Antibody variants against a bacterial rubredoxin-like protein

The starting design is an antibody Fv whose heavy and light chains both rest on a bacterial rubredoxin-like domain-containing protein, covering loops, strands and one face of a helix. All structures and binding effects described here come from computation, not experiment.

Target: MWYCRVCGLEYDYSPWGGDERTPDHSICECCGIEFGYEDHTISSTRNYRQQWLSAGSKWFDPKRRPNNWDVSSQLGQVPISYR

Starting design: VH: EVQLVESGGGLIQPGGSLRLSCAASGLTLEFYFISWVRQAPGKGLEWVSVILDDGSTYYADSVKGRFTISRDNSKNTLYLQMNSLRAEDTAVYYCARLSHVRNSWGQGTLVTVSS VL: DIQMTQSPSSLSASVGDRVTITCQASQDIGRKLNWYQQKPGKAPKLLIYDASRLHTGVPSRFSGSGSGTDFTFTISSLQPEDIATYYCQQSYGLRRTFGQGTRLEIK

Computed backbone of the complex, before any changes:
Amino acid sequence: MWYCRVCGLEYDYSPWGGDERTPDHSICECCGIEFGYEDHTISSTRNYRQQWLSAGSKWFDPKRRPNNWDVSSQLGQVPISYR
Amino acid sequence: EVQLVESGGGLIQPGGSLRLSCAASGLTLEFYFISWVRQAPGKGLEWVSVILDDGSTYYADSVKGRFTISRDNSKNTLYLQMNSLRAEDTAVYYCARLSHVRNSWGQGTLVTVSS
Amino acid sequence: DIQMTQSPSSLSASVGDRVTITCQASQDIGRKLNWYQQKPGKAPKLLIYDASRLHTGVPSRFSGSGSGTDFTFTISSLQPEDIATYYCQQSYGLRRTFGQGTRLEIK
């Protein structure tokens, strides 16, 4: 399983490819990040996350939000190097 | 409210140099990818350059080697150093954040390269 | 760089008409295509991102479709305030290049 660098949303494919250098450029349905743009560096990823959390951690596509969703649990899935 | 304000445009002779500034408020430039985009009079938009939050830079082939994008984080200001200017560099220059999350543009500054 | 080719370069239409503009990318860019509106003397305004998603506050008469290399922008019922130049822009990565633009005028 793979995870969004910003918000930790689980994916069944790697948004950054097997080499973690070939993003698919799609938009994370939770945090709204464009894979391959402002999640390219560790610091931009952390800054985007802080802005997203400060705005209330709203889902980019609210219809995709699971019942009983917990942002703290999901953040625990963020890859360690991007925390 | 985000504001991006470009300045430093003017008339310059071919071969000359000019530095553009983009002062930002409501947005900390250091945290985002900020681009320069230009538009020759009566022509279309041309992507010029981007600087990443870590200071990495990328350029359009038409300006590579002549233009340098940079940022002064203490002043929250973006720069475009333009050297070896040519007539085809004549344009309005915009600074912009090209993300869909907050797509933000300045109003532009005119650079005219003419004898 | 990814080259973006728009068609037509200019067009005239009457209020209420359906207007269609096309954009072709020089390589497969998935759905990573934006549409901008620019009115004279103003900075561009993002209308559509990711080929078909309306940016916040954009009227529903604007729409986009396509994927891969071929994309379409549509105004379902042209309004007088839609006089502008329209640009596609690929958003496939860091180097976000534009089409040459389509100037739209009202008859």

Binder residues carry H: for the heavy chain or L: for the light, and target residues have no prefix. Numbering is sequential along each chain, not by an antibody scheme.

H:Arg97 forms a salt bridge with Glu38, while L:Lys32 and L:Arg96 pair with Glu34. CDR-H1 and CDR-H2 lie along the stretch from Tyr37 to Asn47. CDR-H3 and L:Tyr49 cover Ile27 and Phe60, and CDR-L3 meets His25 and Tyr37.

The first mutant, L:Y92S/L:L94Y, changes CDR-L3, where L:Tyr92 rests on His25 and L:Leu94 on Tyr37. It outperforms the start by a wide margin in silico and becomes the working design. L:Ser92 only grazes His25, but L:Tyr94 lies against His25 and His40 and hydrogen-bonds to the latter. A ring spanning both histidines plausibly explains the gain, though neither swap is tested alone.

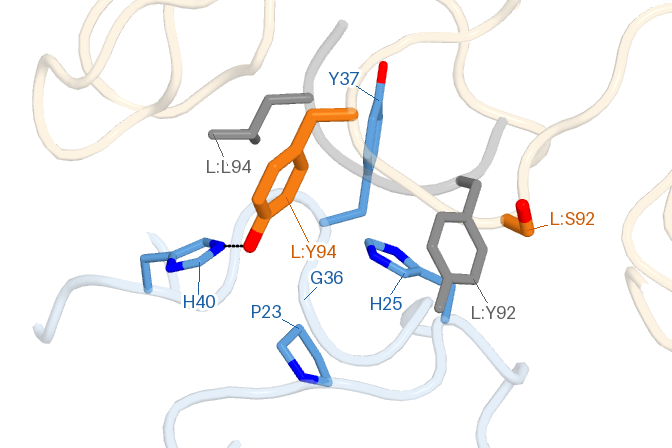
L:L94Y and L:Y92S near His25, Tyr37 and His40, with old side chains gray, new ones orange and target residues blue. Dashes in these pictures mark polar contacts in a single prediction; the text counts only contacts that most of the models share.

H:L52P/L:S91K alters residues that lightly brush the target, H:Leu52 at His40 and L:Ser91 at His25 and Glu34. This is a far poorer predicted binder. The replacements remain marginal, with no salt bridge from the lysine, while H:Phe33 loses its packing and backbone hydrogen bond to Glu38. Proline may distort CDR-H2, or lysine may crowd the interface.

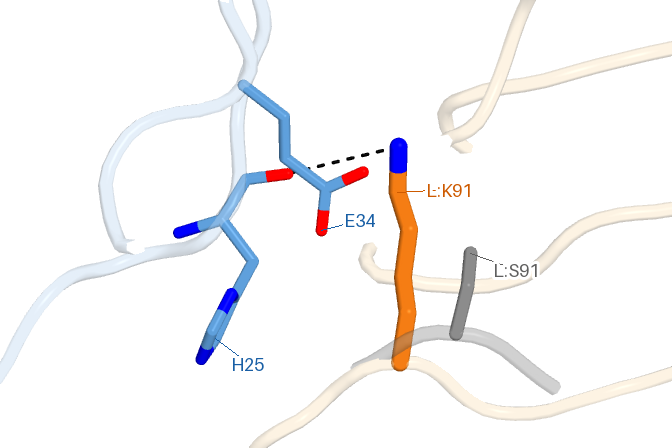
L:S91K beside His25 and Glu34.

In L:Y49K/L:R53Y/L:Y94M, the outgoing framework residue L:Tyr49 touches Ile27 and Phe60, L:Arg53 in CDR-L2 touches Phe60, and L:Tyr94 spans the histidines. The combination is computed to be strongly unfavorable. Contact with Phe60 survives, but L:Lys49 misses Ile27 and L:Met94 keeps only His25. Losing the bond to His40 may contribute, as may another retreat of H:Phe33 from Glu38.

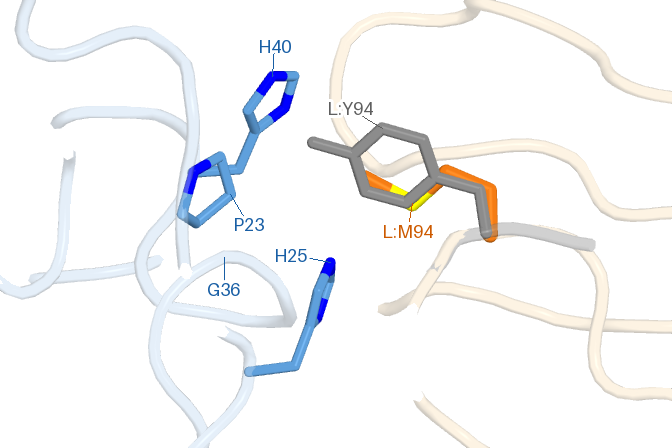
L:Y94M with Pro23, His25, Gly36 and His40.

H:F31H/H:V101W replaces H:Phe31, which lies on the helix at Ser43, Ser44 and Asn47, and H:Val101, which meets Tyr48. The mutant underperforms in silico. H:His31 keeps the helix contacts, whereas H:Trp101 leaves Tyr48 for Ile27, Gly32 and Phe60. Its bulk may shift the heavy chain, since H:Tyr32 and H:Phe33 both let go of Glu38.

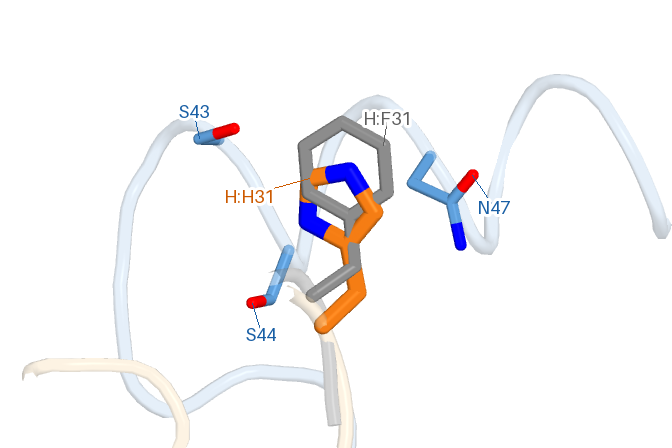
H:F31H against Ser43, Ser44 and Asn47.

H:F31R/H:D53I/L:Y94V changes the helix contact H:Phe31, the histidine contact L:Tyr94, and H:Asp53 of CDR-H2, which hydrogen-bonds to Ser44 and the backbone of Asp39 and His40. By the model, it is much less likely to bind. No reliable pose emerges, so its contacts are unknown, but an isoleucine side chain cannot accept hydrogen bonds as aspartate does.

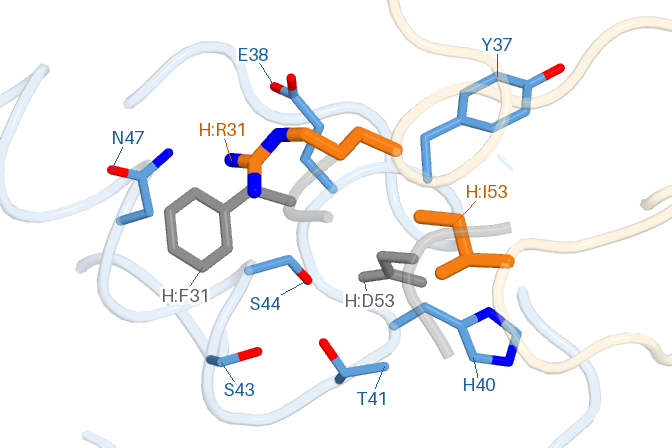
H:D53I and H:F31R with Glu38, His40, Ser44 and Asn47.

H:F33R/H:D53H swaps the same aspartate along with H:Phe33, which sits against Gly36, Tyr37, Glu38 and His40. Predicted binding is far poorer, again without a dependable pose. Arginine and histidine may simply fit this closely covered loop badly, despite its acidic residues.

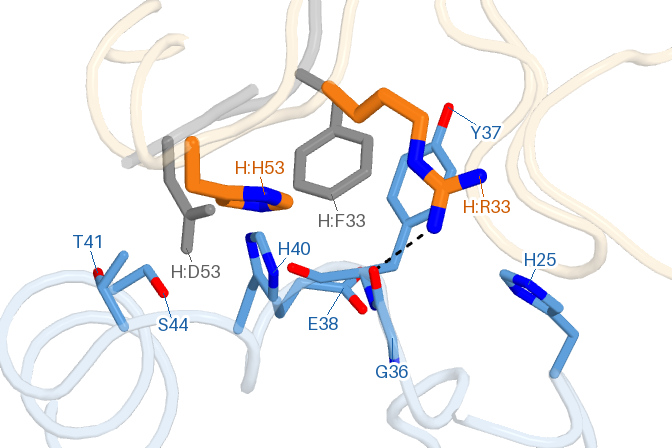
H:D53H and H:F33R around Tyr37, Glu38, His40 and Ser44.

L:R53K/L:Y94K puts lysines where L:Arg53 meets Phe60 and L:Tyr94 meets His25 and His40. The pair is computed to be unfavorable. Neither lysine settles on the target, suggesting that these aromatic residues prefer flat partners to a flexible amine.

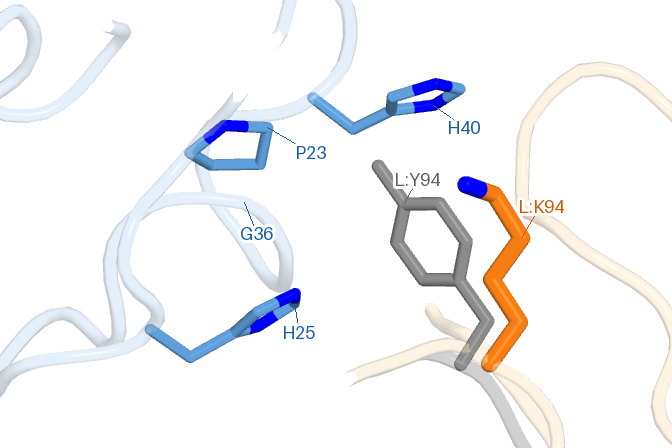
L:Y94K near His25, Gly36 and His40.

H:D54Y/L:R96Y replaces H:Asp54, next to His40, and L:Arg96, which pairs with Glu34 and leans on Tyr37. It underperforms heavily in silico and cannot be placed with confidence. Removing the positive charge facing Glu34 is a likely cause, although a bulky ring in CDR-H2 could also interfere.

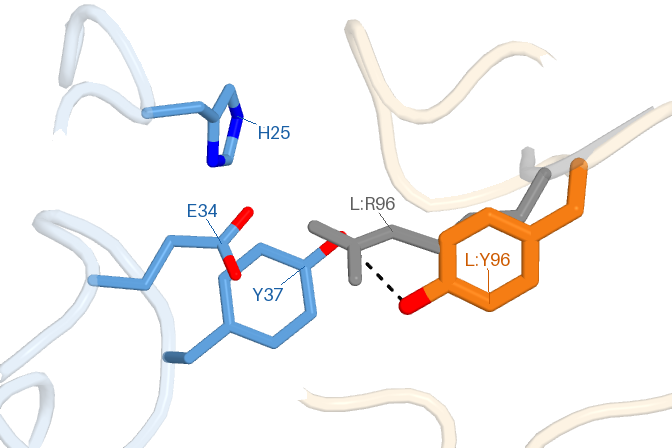
L:R96Y with His25, Glu34 and Tyr37.

H:D54G/H:L98V/L:S92D involves H:Asp54 at His40, H:Leu98 with its backbone hydrogen bond to Tyr37, and L:Ser92 at the edge of His25. The result is a poorer predicted binder. H:Gly54 and H:Val98 hardly reach the target, L:Asp92 has no stable partner, and CDR-H1 loses contacts with Glu38. The smaller heavy-chain residues may support their loops less well.

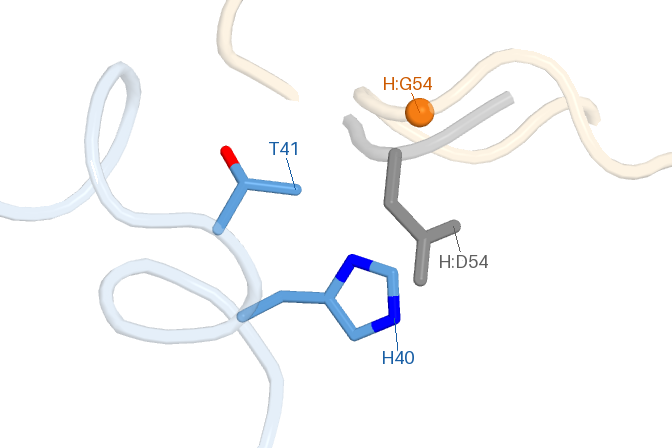
H:D54G beside His40 and Thr41.

H:F33P/H:V101L/L:S92D combines that light-chain swap with changes to H:Phe33, on the loop from Gly36 to His40, and H:Val101, on Tyr48. This mutant is more likely to bind, by the model, and becomes the working design. H:Pro33 sits against Tyr37 and Glu38, H:Leu101 retains Tyr48, and L:Asp92 skims Asp24 and His25. Proline may stiffen CDR-H1 in a suitable shape, but the credit cannot be divided among the swaps.

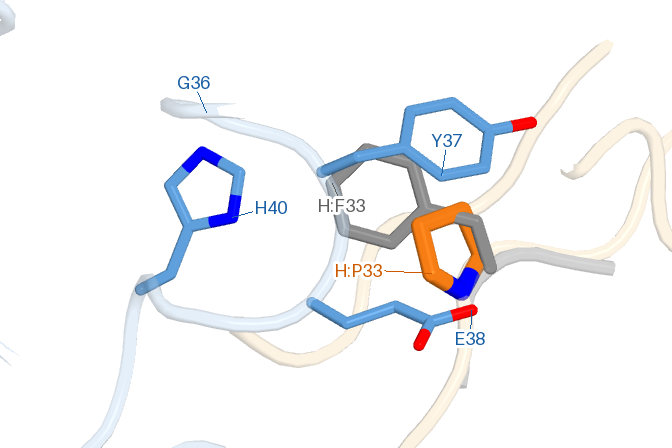
H:F33P with Gly36, Tyr37, Glu38 and His40.

H:L101I/L:Y49T/L:Y94H exchanges H:Leu101 on Tyr48, L:Tyr49 on Ile27 and Phe60, and L:Tyr94 on His25, Gly36 and His40. It performs about equally in silico, and the working design stays. H:Ile101 moves to Gly32, L:Thr49 makes no lasting contact, and L:His94 holds only His25. The contacts do not explain why these losses are tolerated.

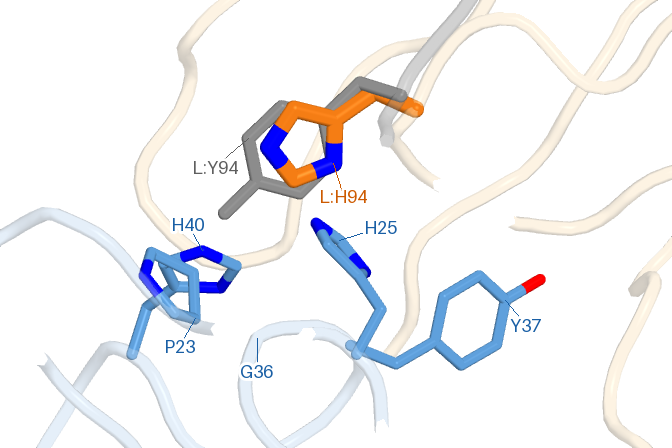
L:Y94H among His25, Gly36, Tyr37 and His40.

H:H100Q/L:D92S reverts the peripheral L:Asp92 and replaces H:His100, which contacts Ile27, Glu34 and Phe60 and hydrogen-bonds to the Gly32 backbone. The change is computed to be unfavorable. H:Gln100 keeps Ile27 and bonds instead to Glu34 and the His25 backbone, while H:Leu101 slips off Tyr48. The histidine ring may position CDR-H3 better.

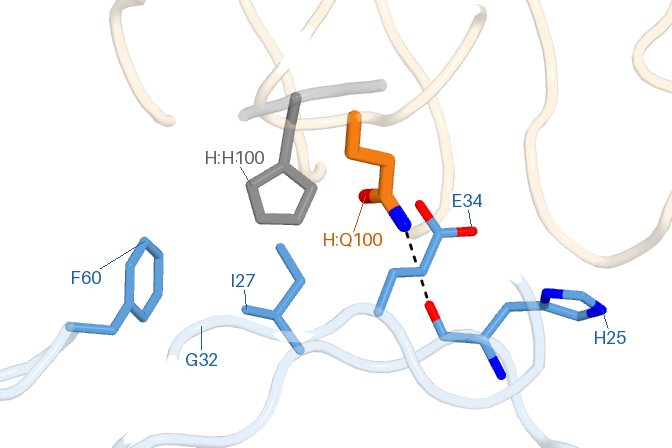
H:H100Q with His25, Ile27, Gly32, Glu34 and Phe60.

H:S35R/L:Y94W enlarges H:Ser35, just within reach of Tyr37, and L:Tyr94, which bonds to His40 and the Gly36 backbone. The model finds it far less likely to bind. L:Trp94 packs broadly, reaching Pro23, but lacks those bonds. H:Arg35 adds no firm contact, and H:Arg97 loses its salt bridge to Glu38, perhaps displaced by the added arginine.

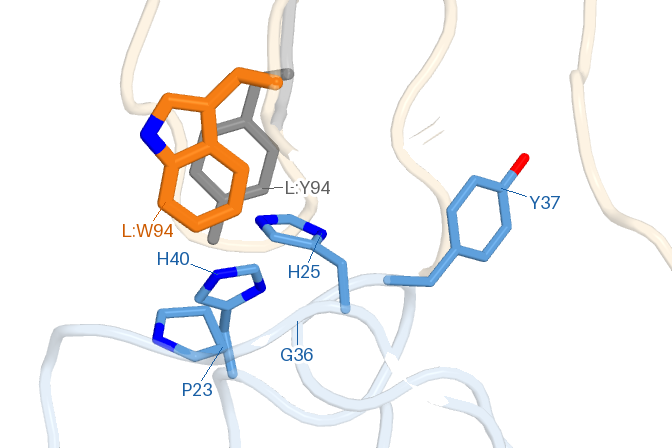
L:Y94W near Pro23, His25, Gly36 and His40.

H:F31L/H:L101V changes both H:Phe31, on Ser43, Ser44 and Asn47, and H:Leu101, on Tyr48. It outperforms the working design in silico and takes its place. H:Leu31 touches Ser43 and Asn47, and the restored H:Val101 still meets Tyr48. Smaller nonpolar groups may sit more easily on the helix, though the contacts offer no clear reason.

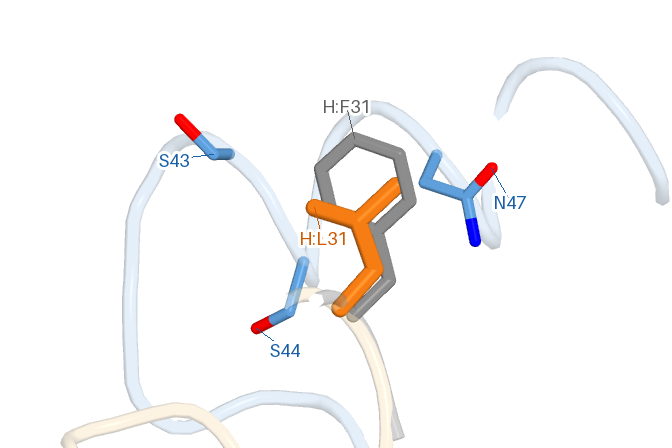
H:F31L against Ser43, Ser44 and Asn47.

H:Y32K/H:L52I replaces H:Tyr32, which rests on Glu38 and hydrogen-bonds to Asn47 and Gln51, and H:Leu52, now against His40. This mutant is a poorer predicted binder. H:Lys32 keeps those hydrogen bonds and forms a salt bridge with Glu38, and H:Ile52 keeps His40. Since H:Arg97 already pairs with Glu38, another charge may not repay the loss of the ring.

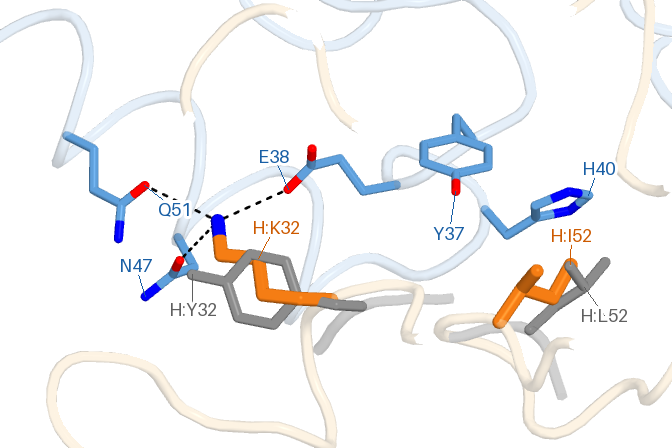
H:Y32K and H:L52I with Glu38, His40, Asn47 and Gln51.

The best design overall carries H:F31L/H:F33P/L:Y92D/L:L94Y and is a far better predicted binder than the start, with a confidently modelled interface.

Final design: VH: EVQLVESGGGLIQPGGSLRLSCAASGLTLELYPISWVRQAPGKGLEWVSVILDDGSTYYADSVKGRFTISRDNSKNTLYLQMNSLRAEDTAVYYCARLSHVRNSWGQGTLVTVSS VL: DIQMTQSPSSLSASVGDRVTITCQASQDIGRKLNWYQQKPGKAPKLLIYDASRLHTGVPSRFSGSGSGTDFTFTISSLQPEDIATYYCQQSDGYRRTFGQGTRLEIK

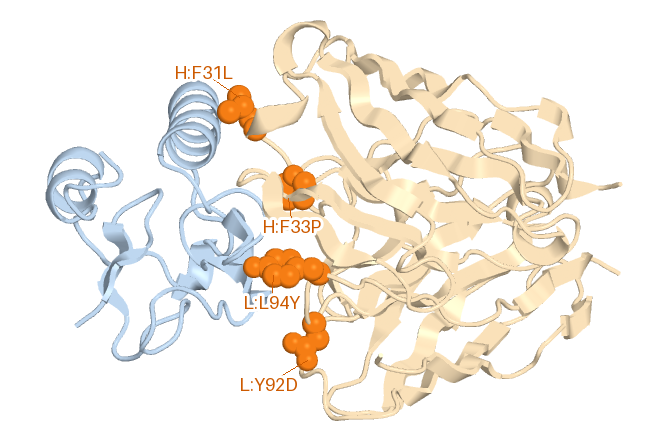
The final complex, with the target pale blue, the binder pale orange and side chains that differ from the start as orange spheres.

The predictions favor a binder that holds the target from Glu34 to His40 closely. That means arginines at H:97 and L:96 facing Glu38 and Glu34, H:Asp53 accepting hydrogen bonds from the loop backbone and Ser44, and H:Tyr32 and H:Pro33 against Glu38. Several poorer mutants share a loss of CDR-H1 contact with that glutamate. Tyrosine at L:94 suits His25 and His40, although histidine is tolerated in one combination. Around this core, the predictions favor H:His100 by Ile27 and Gly32, and modest aliphatic side chains at H:31 and H:101 on the helix. L:92 appears to need little contact.

They disfavor added lysines or arginines, even near acidic residues, tryptophan at H:101 or L:94, and replacing H:Asp53 or L:Arg96. Every mutant combines swaps, so each preference for a single position remains an inference.